Designing a nanobody against a bacterial ABM domain-containing protein

How can a few loops grip a surface where acidic and basic side chains lie interspersed with aromatic and aliphatic ones? A charge that suits one neighbour may repel the next, and a buried polar group needs a partner to replace the water it loses. This is the problem posed by a patch of helices and strands on a bacterial ABM domain-containing protein.

The target: MFLVIWKFEINEKLQKEFEELYGQNGKWVKLFKNDNSYIKTELIKDISQPNIYVTIDHWKSKSIYEKFLKESKVQFEIIDQEGEGLTKSEIKIGWFETLENI

The starting binder, a nanobody: QVQLVESGGGLVQAGGSLRLSCAASGRTSRIEAMGWFRQAPGKEREFVAAINWDGGSTYYADSVKGRFTISRDNAKNTVYLQMNSLKPEDTAVYYCAAGYGDTGLADEDYYDYWGQGTQVTVSS

Residues are numbered sequentially along each chain, not by an antibody scheme. All structures and outcomes here come from computation, and none from experiment. Each mutant is built on the best design so far and compared with it.

1. Q: The binder's Y100, in CDR3, rests against target K73 and E77 and hydrogen-bonds to E77, while its Y111 makes a backbone hydrogen bond to K70. Would it bind better or worse after Y100I and Y111Q? A: Far worse, by prediction, so the starting design stays. No reliable complex emerges. Isoleucine lacks tyrosine's ring and hydroxyl, which may matter, but either mutation could be responsible.

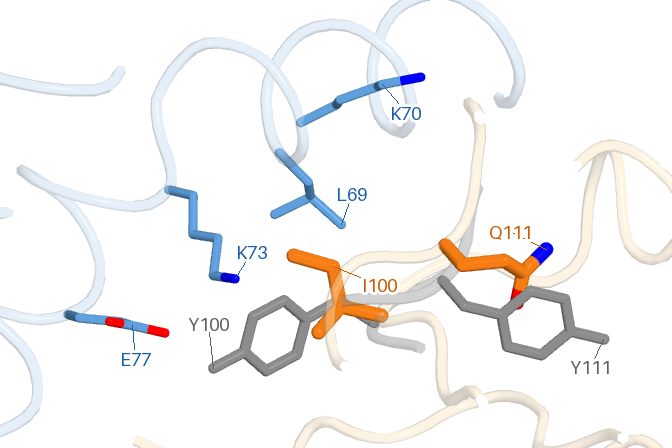
Y100I and Y111Q near target L69, K70, K73 and E77, with old side chains gray, new ones orange and target residues blue. Each close-up shows one of several predicted models, with close polar atoms joined by dashes; only those that persist from model to model count as bonds in the text.

2. Q: In CDR1, E32 lies against target K92 and W95 and forms a salt bridge with K92. Does the E32Q mutant retain less affinity? A: No, it is predicted to hold more, and E32Q is carried forward. Q32 hydrogen-bonds to K92 and still touches W95. The binder's I31 gains a backbone hydrogen bond to K92, and its Y113 settles against K73. A neutral amide is probably cheaper to bury beside tryptophan than a carboxylate.

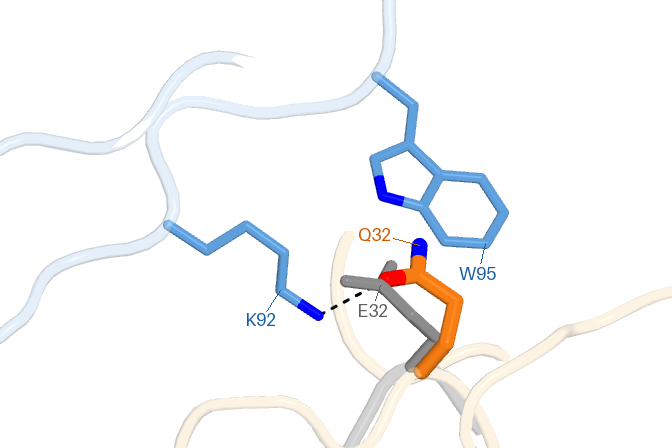
E32Q beside target K92 and W95.

3. Q: D54, in CDR2, forms a salt bridge with target K92, and T103, in CDR3, hydrogen-bonds to K62 and E66. How do D54Q and T103S affect recognition? A: Predicted recognition improves, and both are kept. Q54 lies along target G94 and W95 and hydrogen-bonds to the W95 backbone. S103 remains bonded to E66, and the binder's R30 gains a backbone hydrogen bond to K92. Glutamine's longer reach may suit the strand, though the credit cannot be divided.

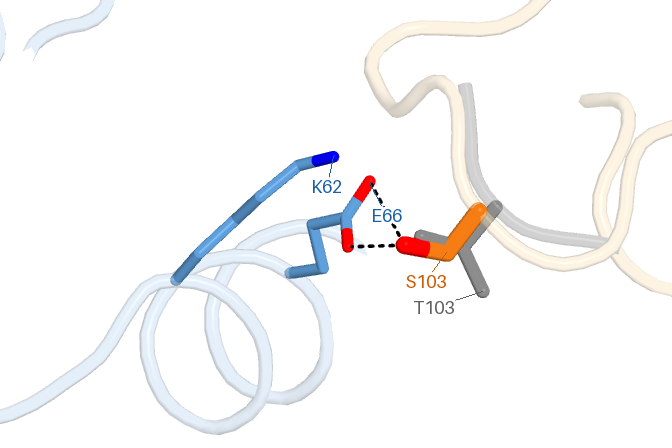
T103S beside target K62 and E66.

4. Q: The binder's S29, in CDR1, touches target W6, while Y100 now nestles among L69, K73, F76 and E77, bonded to E77. Is the mutant with S29V and Y100G a tighter or a looser binder? A: Much looser, the modelling suggests, and it is set aside. No dependable binding arrangement is found. Glycine would leave the ring's space empty, a plausible cause, although valine may contribute.

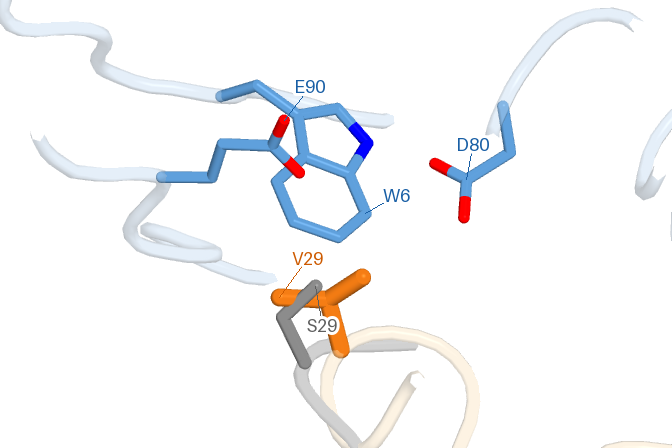
S29V near target W6, D80 and E90, with the mutant laid onto the earlier design's pose.

5. Q: Like Y100, the CDR3 residue Y113 lies against target K73 and hydrogen-bonds to E77. Would binding be better or worse after Y100N and Y113W? A: Far worse, apparently, in the model, so neither is kept. N100 touches L69 and bonds to K70, W113 finds no lasting contact, and both bonds to E77 vanish. CDR1 also loses contacts with target W6, W28 and K92. Losing the tyrosines may unsettle the wider interface.

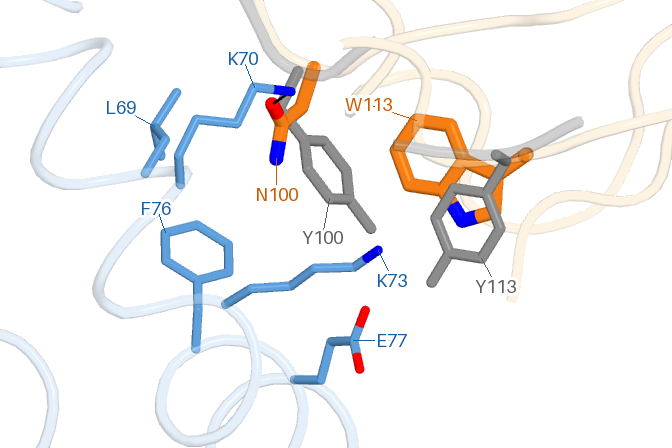
Y100N and Y113W near target L69, K70, K73, F76 and E77.

6. Q: G104, in CDR3, has no persistent contact with the target. Does the G104D mutant retain less affinity? A: No, its predicted affinity is about the same, and the best design so far stands. D104 makes no persistent contact either, so its charge presumably stays in solvent.

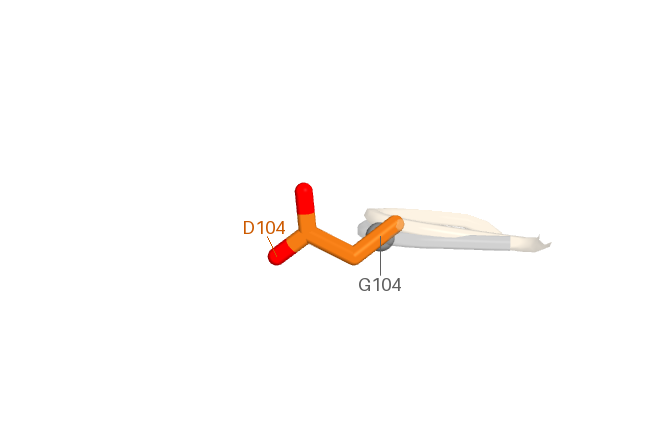
G104D, with no target residue close enough to be drawn.

7. Q: What does Y113V alone do to recognition, given the tyrosine's contact with target K73 and its bond to E77? A: Predicted recognition suffers greatly, and the tyrosine stays. V113 has no stable contact, the binder's R30 loses W6 and W28, and its Q54 loses G94. Valine is short and has no hydroxyl, and the distant losses suggest that Y113 helps position the whole binder.

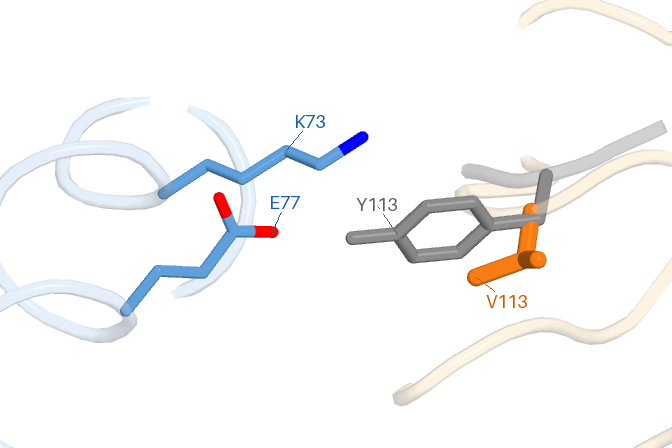
Y113V near target K73 and E77.

8. Q: R30, in CDR1, lies against target W6, W28 and F76, forms a salt bridge with D80 and bonds through its backbone to K92. Is the R30I mutant tighter or looser? A: It is computed to be much looser and is dropped. I30 keeps only F76 and the backbone bond, and the binder's Y100 loses F76. Arginine probably fits because it can both lie along aromatic rings and reach an acid, whereas isoleucine is short and uncharged.

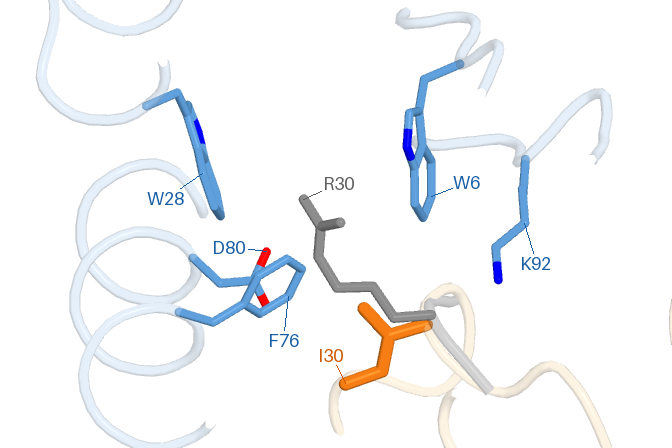
R30I among target W6, W28, F76, D80 and K92.

9. Q: Y110, in CDR3, leans on target K70 and makes a backbone hydrogen bond to it. Would the binder do better or worse after Y110G? A: Better, by prediction, and Y110G is carried forward. G110 only grazes K70 and the binder's Q54 loses G94, but its R30 gains packing against D80 and its S103 bonds to K62. Glycine may let the loop settle more comfortably, though the local contacts do not explain the gain.

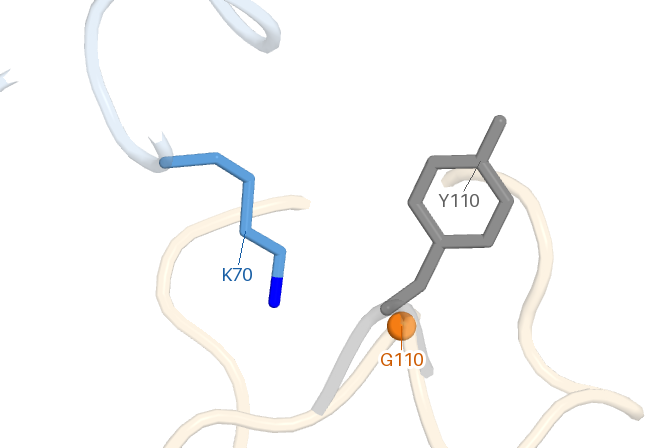
Y110G beside target K70.

10. Q: The binder's Q32 bonds to target K92 and touches W95, while S103 hydrogen-bonds to K62 and E66. Does the mutant with Q32G and S103T retain less affinity? A: Yes, far less is predicted, and both are discarded. G32 scarcely reaches K92, and T103 touches E66 without hydrogen bonds. Threonine made those bonds in an earlier design, so its methyl group is not clearly at fault, and the missing glutamine may matter as much.

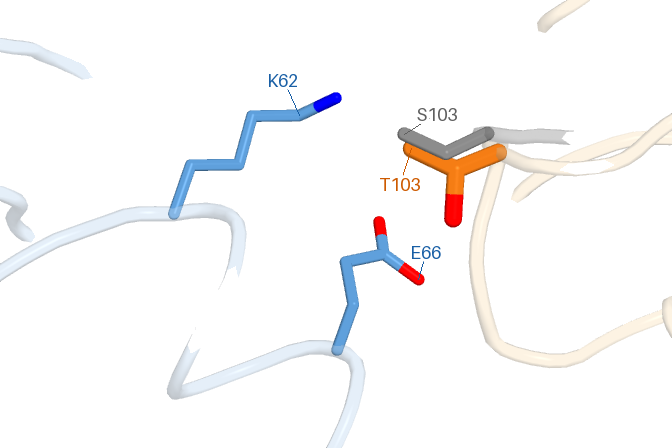
S103T beside target K62 and E66.

11. Q: R27, in CDR1, forms salt bridges with target D80 and E90 and touches E84, while Y113 contacts K73 and E77. How do R27F and Y113L affect recognition? A: Modelled recognition suffers badly, and neither is kept. F27 rests on D80 and E90 with no charge to offer, and L113 only brushes its partners. Both changes remove polar interactions, but replacing Y113 alone was already costly, so the share due to R27F is uncertain.

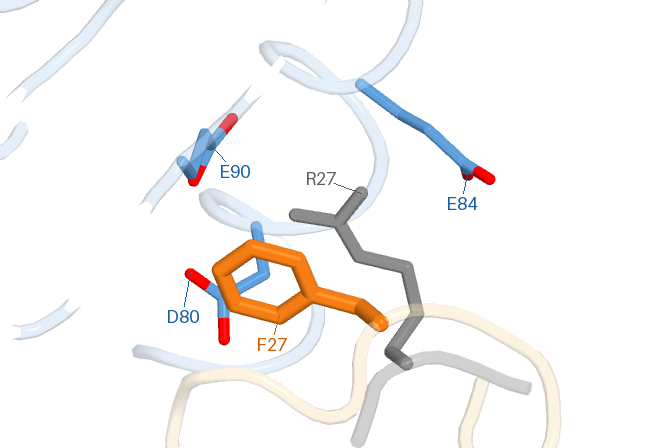
R27F near target D80, E84 and E90.

12. Q: With S103 bonded to target K62 and E66, is the S103L mutant tighter or looser? A: Much looser in the prediction, so serine stays. L103 touches E66 without the hydrogen bonds, and the binder's Y113 loses its packing on K73. New links from binder Q1 to Q81 and from D112 to K73 do not compensate. This charged spot seems to prefer a small polar group.

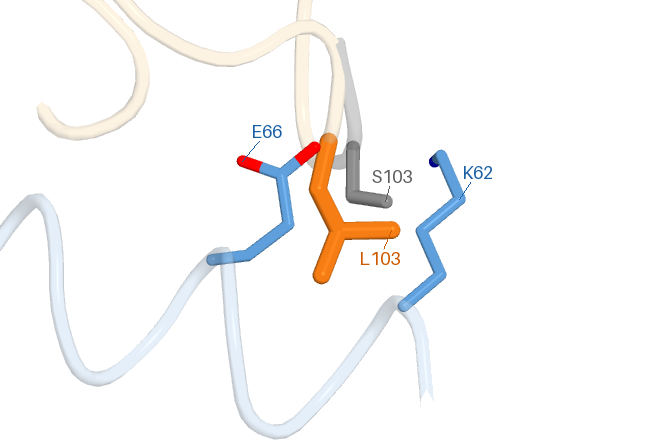
S103L beside target K62 and E66.

13. Q: G101, in CDR3, makes only glancing contact with target E66, L69 and W95. Would binding be better or worse after G101T? A: Neither, it is expected to be similar, and the mutation is not adopted. T101 fits against E66, L69 and K70, while the binder's Q54 regains G94 and its G110 bonds to K70. There seems to be room for threonine, but the added contacts bring no clear benefit.

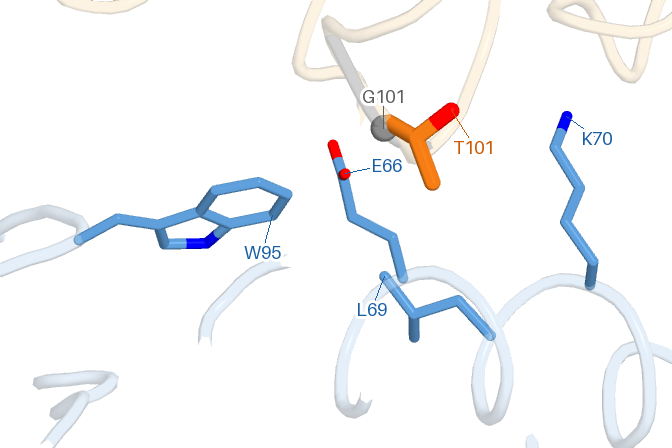
G101T near target E66, L69, K70 and W95.

14. Q: The binder's Y100 sits among target L69, K73, F76 and E77, while G110 just skims K70. Does the mutant with Y100R and G110A retain less affinity? A: Yes, far less by prediction, and it is dropped. No convincing complex forms in the model. Arginine might pair with E77, but it would bring positive charge near K73 and remove the ring. The alanine's part is unknown.

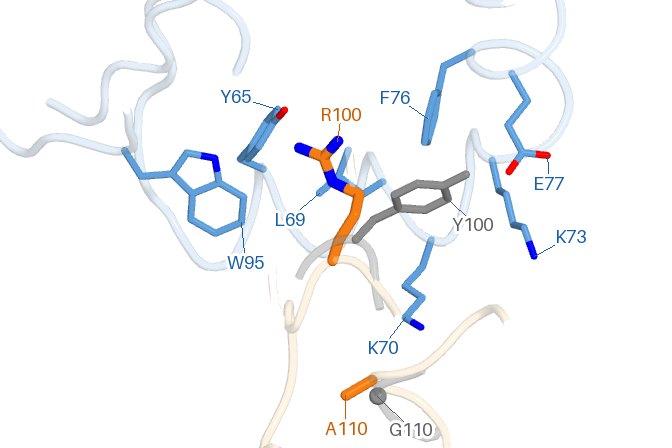
Y100R and G110A near target Y65, L69, K70, K73, F76, E77 and W95, with the mutant laid onto the earlier design's pose.

15. Q: What does S103W do to recognition, where the serine bonds to target K62 and E66? A: Predicted recognition suffers severely, and serine again stays. The mutant has no trustworthy docked structure. As with leucine, a bulky side chain without a hydroxyl probably fits poorly against these charged residues.

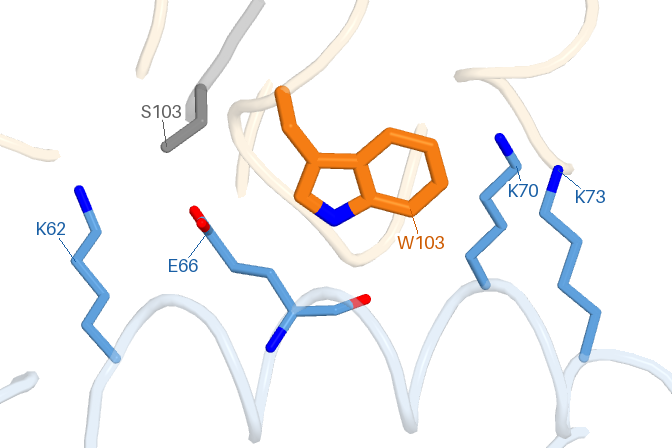
S103W near target K62, E66, K70 and K73.

16. Q: W53, in CDR2, has no lasting target contact, and Y111, in CDR3, now only grazes K70. Is the mutant with W53I and Y111W tighter or looser? A: Tighter, by prediction, and both are kept. I53 still makes no lasting contact, and W111 still only grazes K70. The binder's Q54 gains a bond to the K92 backbone and its G110 a backbone bond to K70, while R30 loses packing on D80. The benefit may come indirectly through loop shape, and cannot be assigned to either mutation.

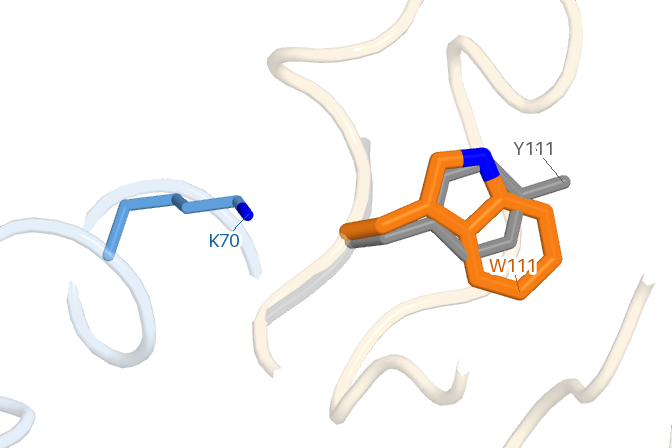
Y111W beside target K70.

The best design overall carries E32Q, W53I, D54Q, T103S, Y110G and Y111W. Its interface is modelled with confidence, and it is predicted to bind far better than the starting nanobody.

Its sequence: QVQLVESGGGLVQAGGSLRLSCAASGRTSRIQAMGWFRQAPGKEREFVAAINIQGGSTYYADSVKGRFTISRDNAKNTVYLQMNSLKPEDTAVYYCAAGYGDSGLADEDGWDYWGQGTQVTVSS

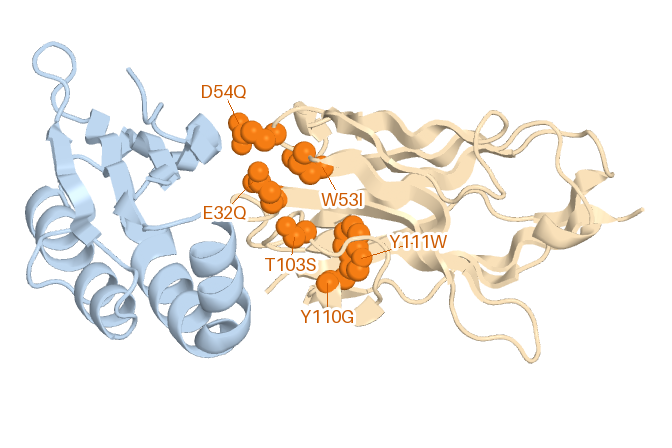
The whole final complex, with the target pale blue, the binder pale orange and side chains that differ from the start as orange spheres.

So what does this target want? The predictions favor arginine at binder position 30, spanning the target's aromatic W6, W28 and F76 and its acidic D80. They favor tyrosine at 113 against K73 and E77, and a small hydroxyl-bearing residue at 103 for K62 and E66. Tyrosine at 100 and arginine at 27 also look worth keeping, although neither was changed alone. Along the strand from K92 to W95, neutral glutamine is favored over an acid at 32 and, less certainly, at 54. Near K70, the modelled hold comes from the CDR3 backbone and the salt bridge of D112, with glycine preferred to tyrosine at 110.

The predictions argue against bulky nonpolar residues at 103, against trading R30 or Y113 for short aliphatic ones, and against replacing Y100. Positions 101 and 104 tolerate the mutations tried without a clear gain.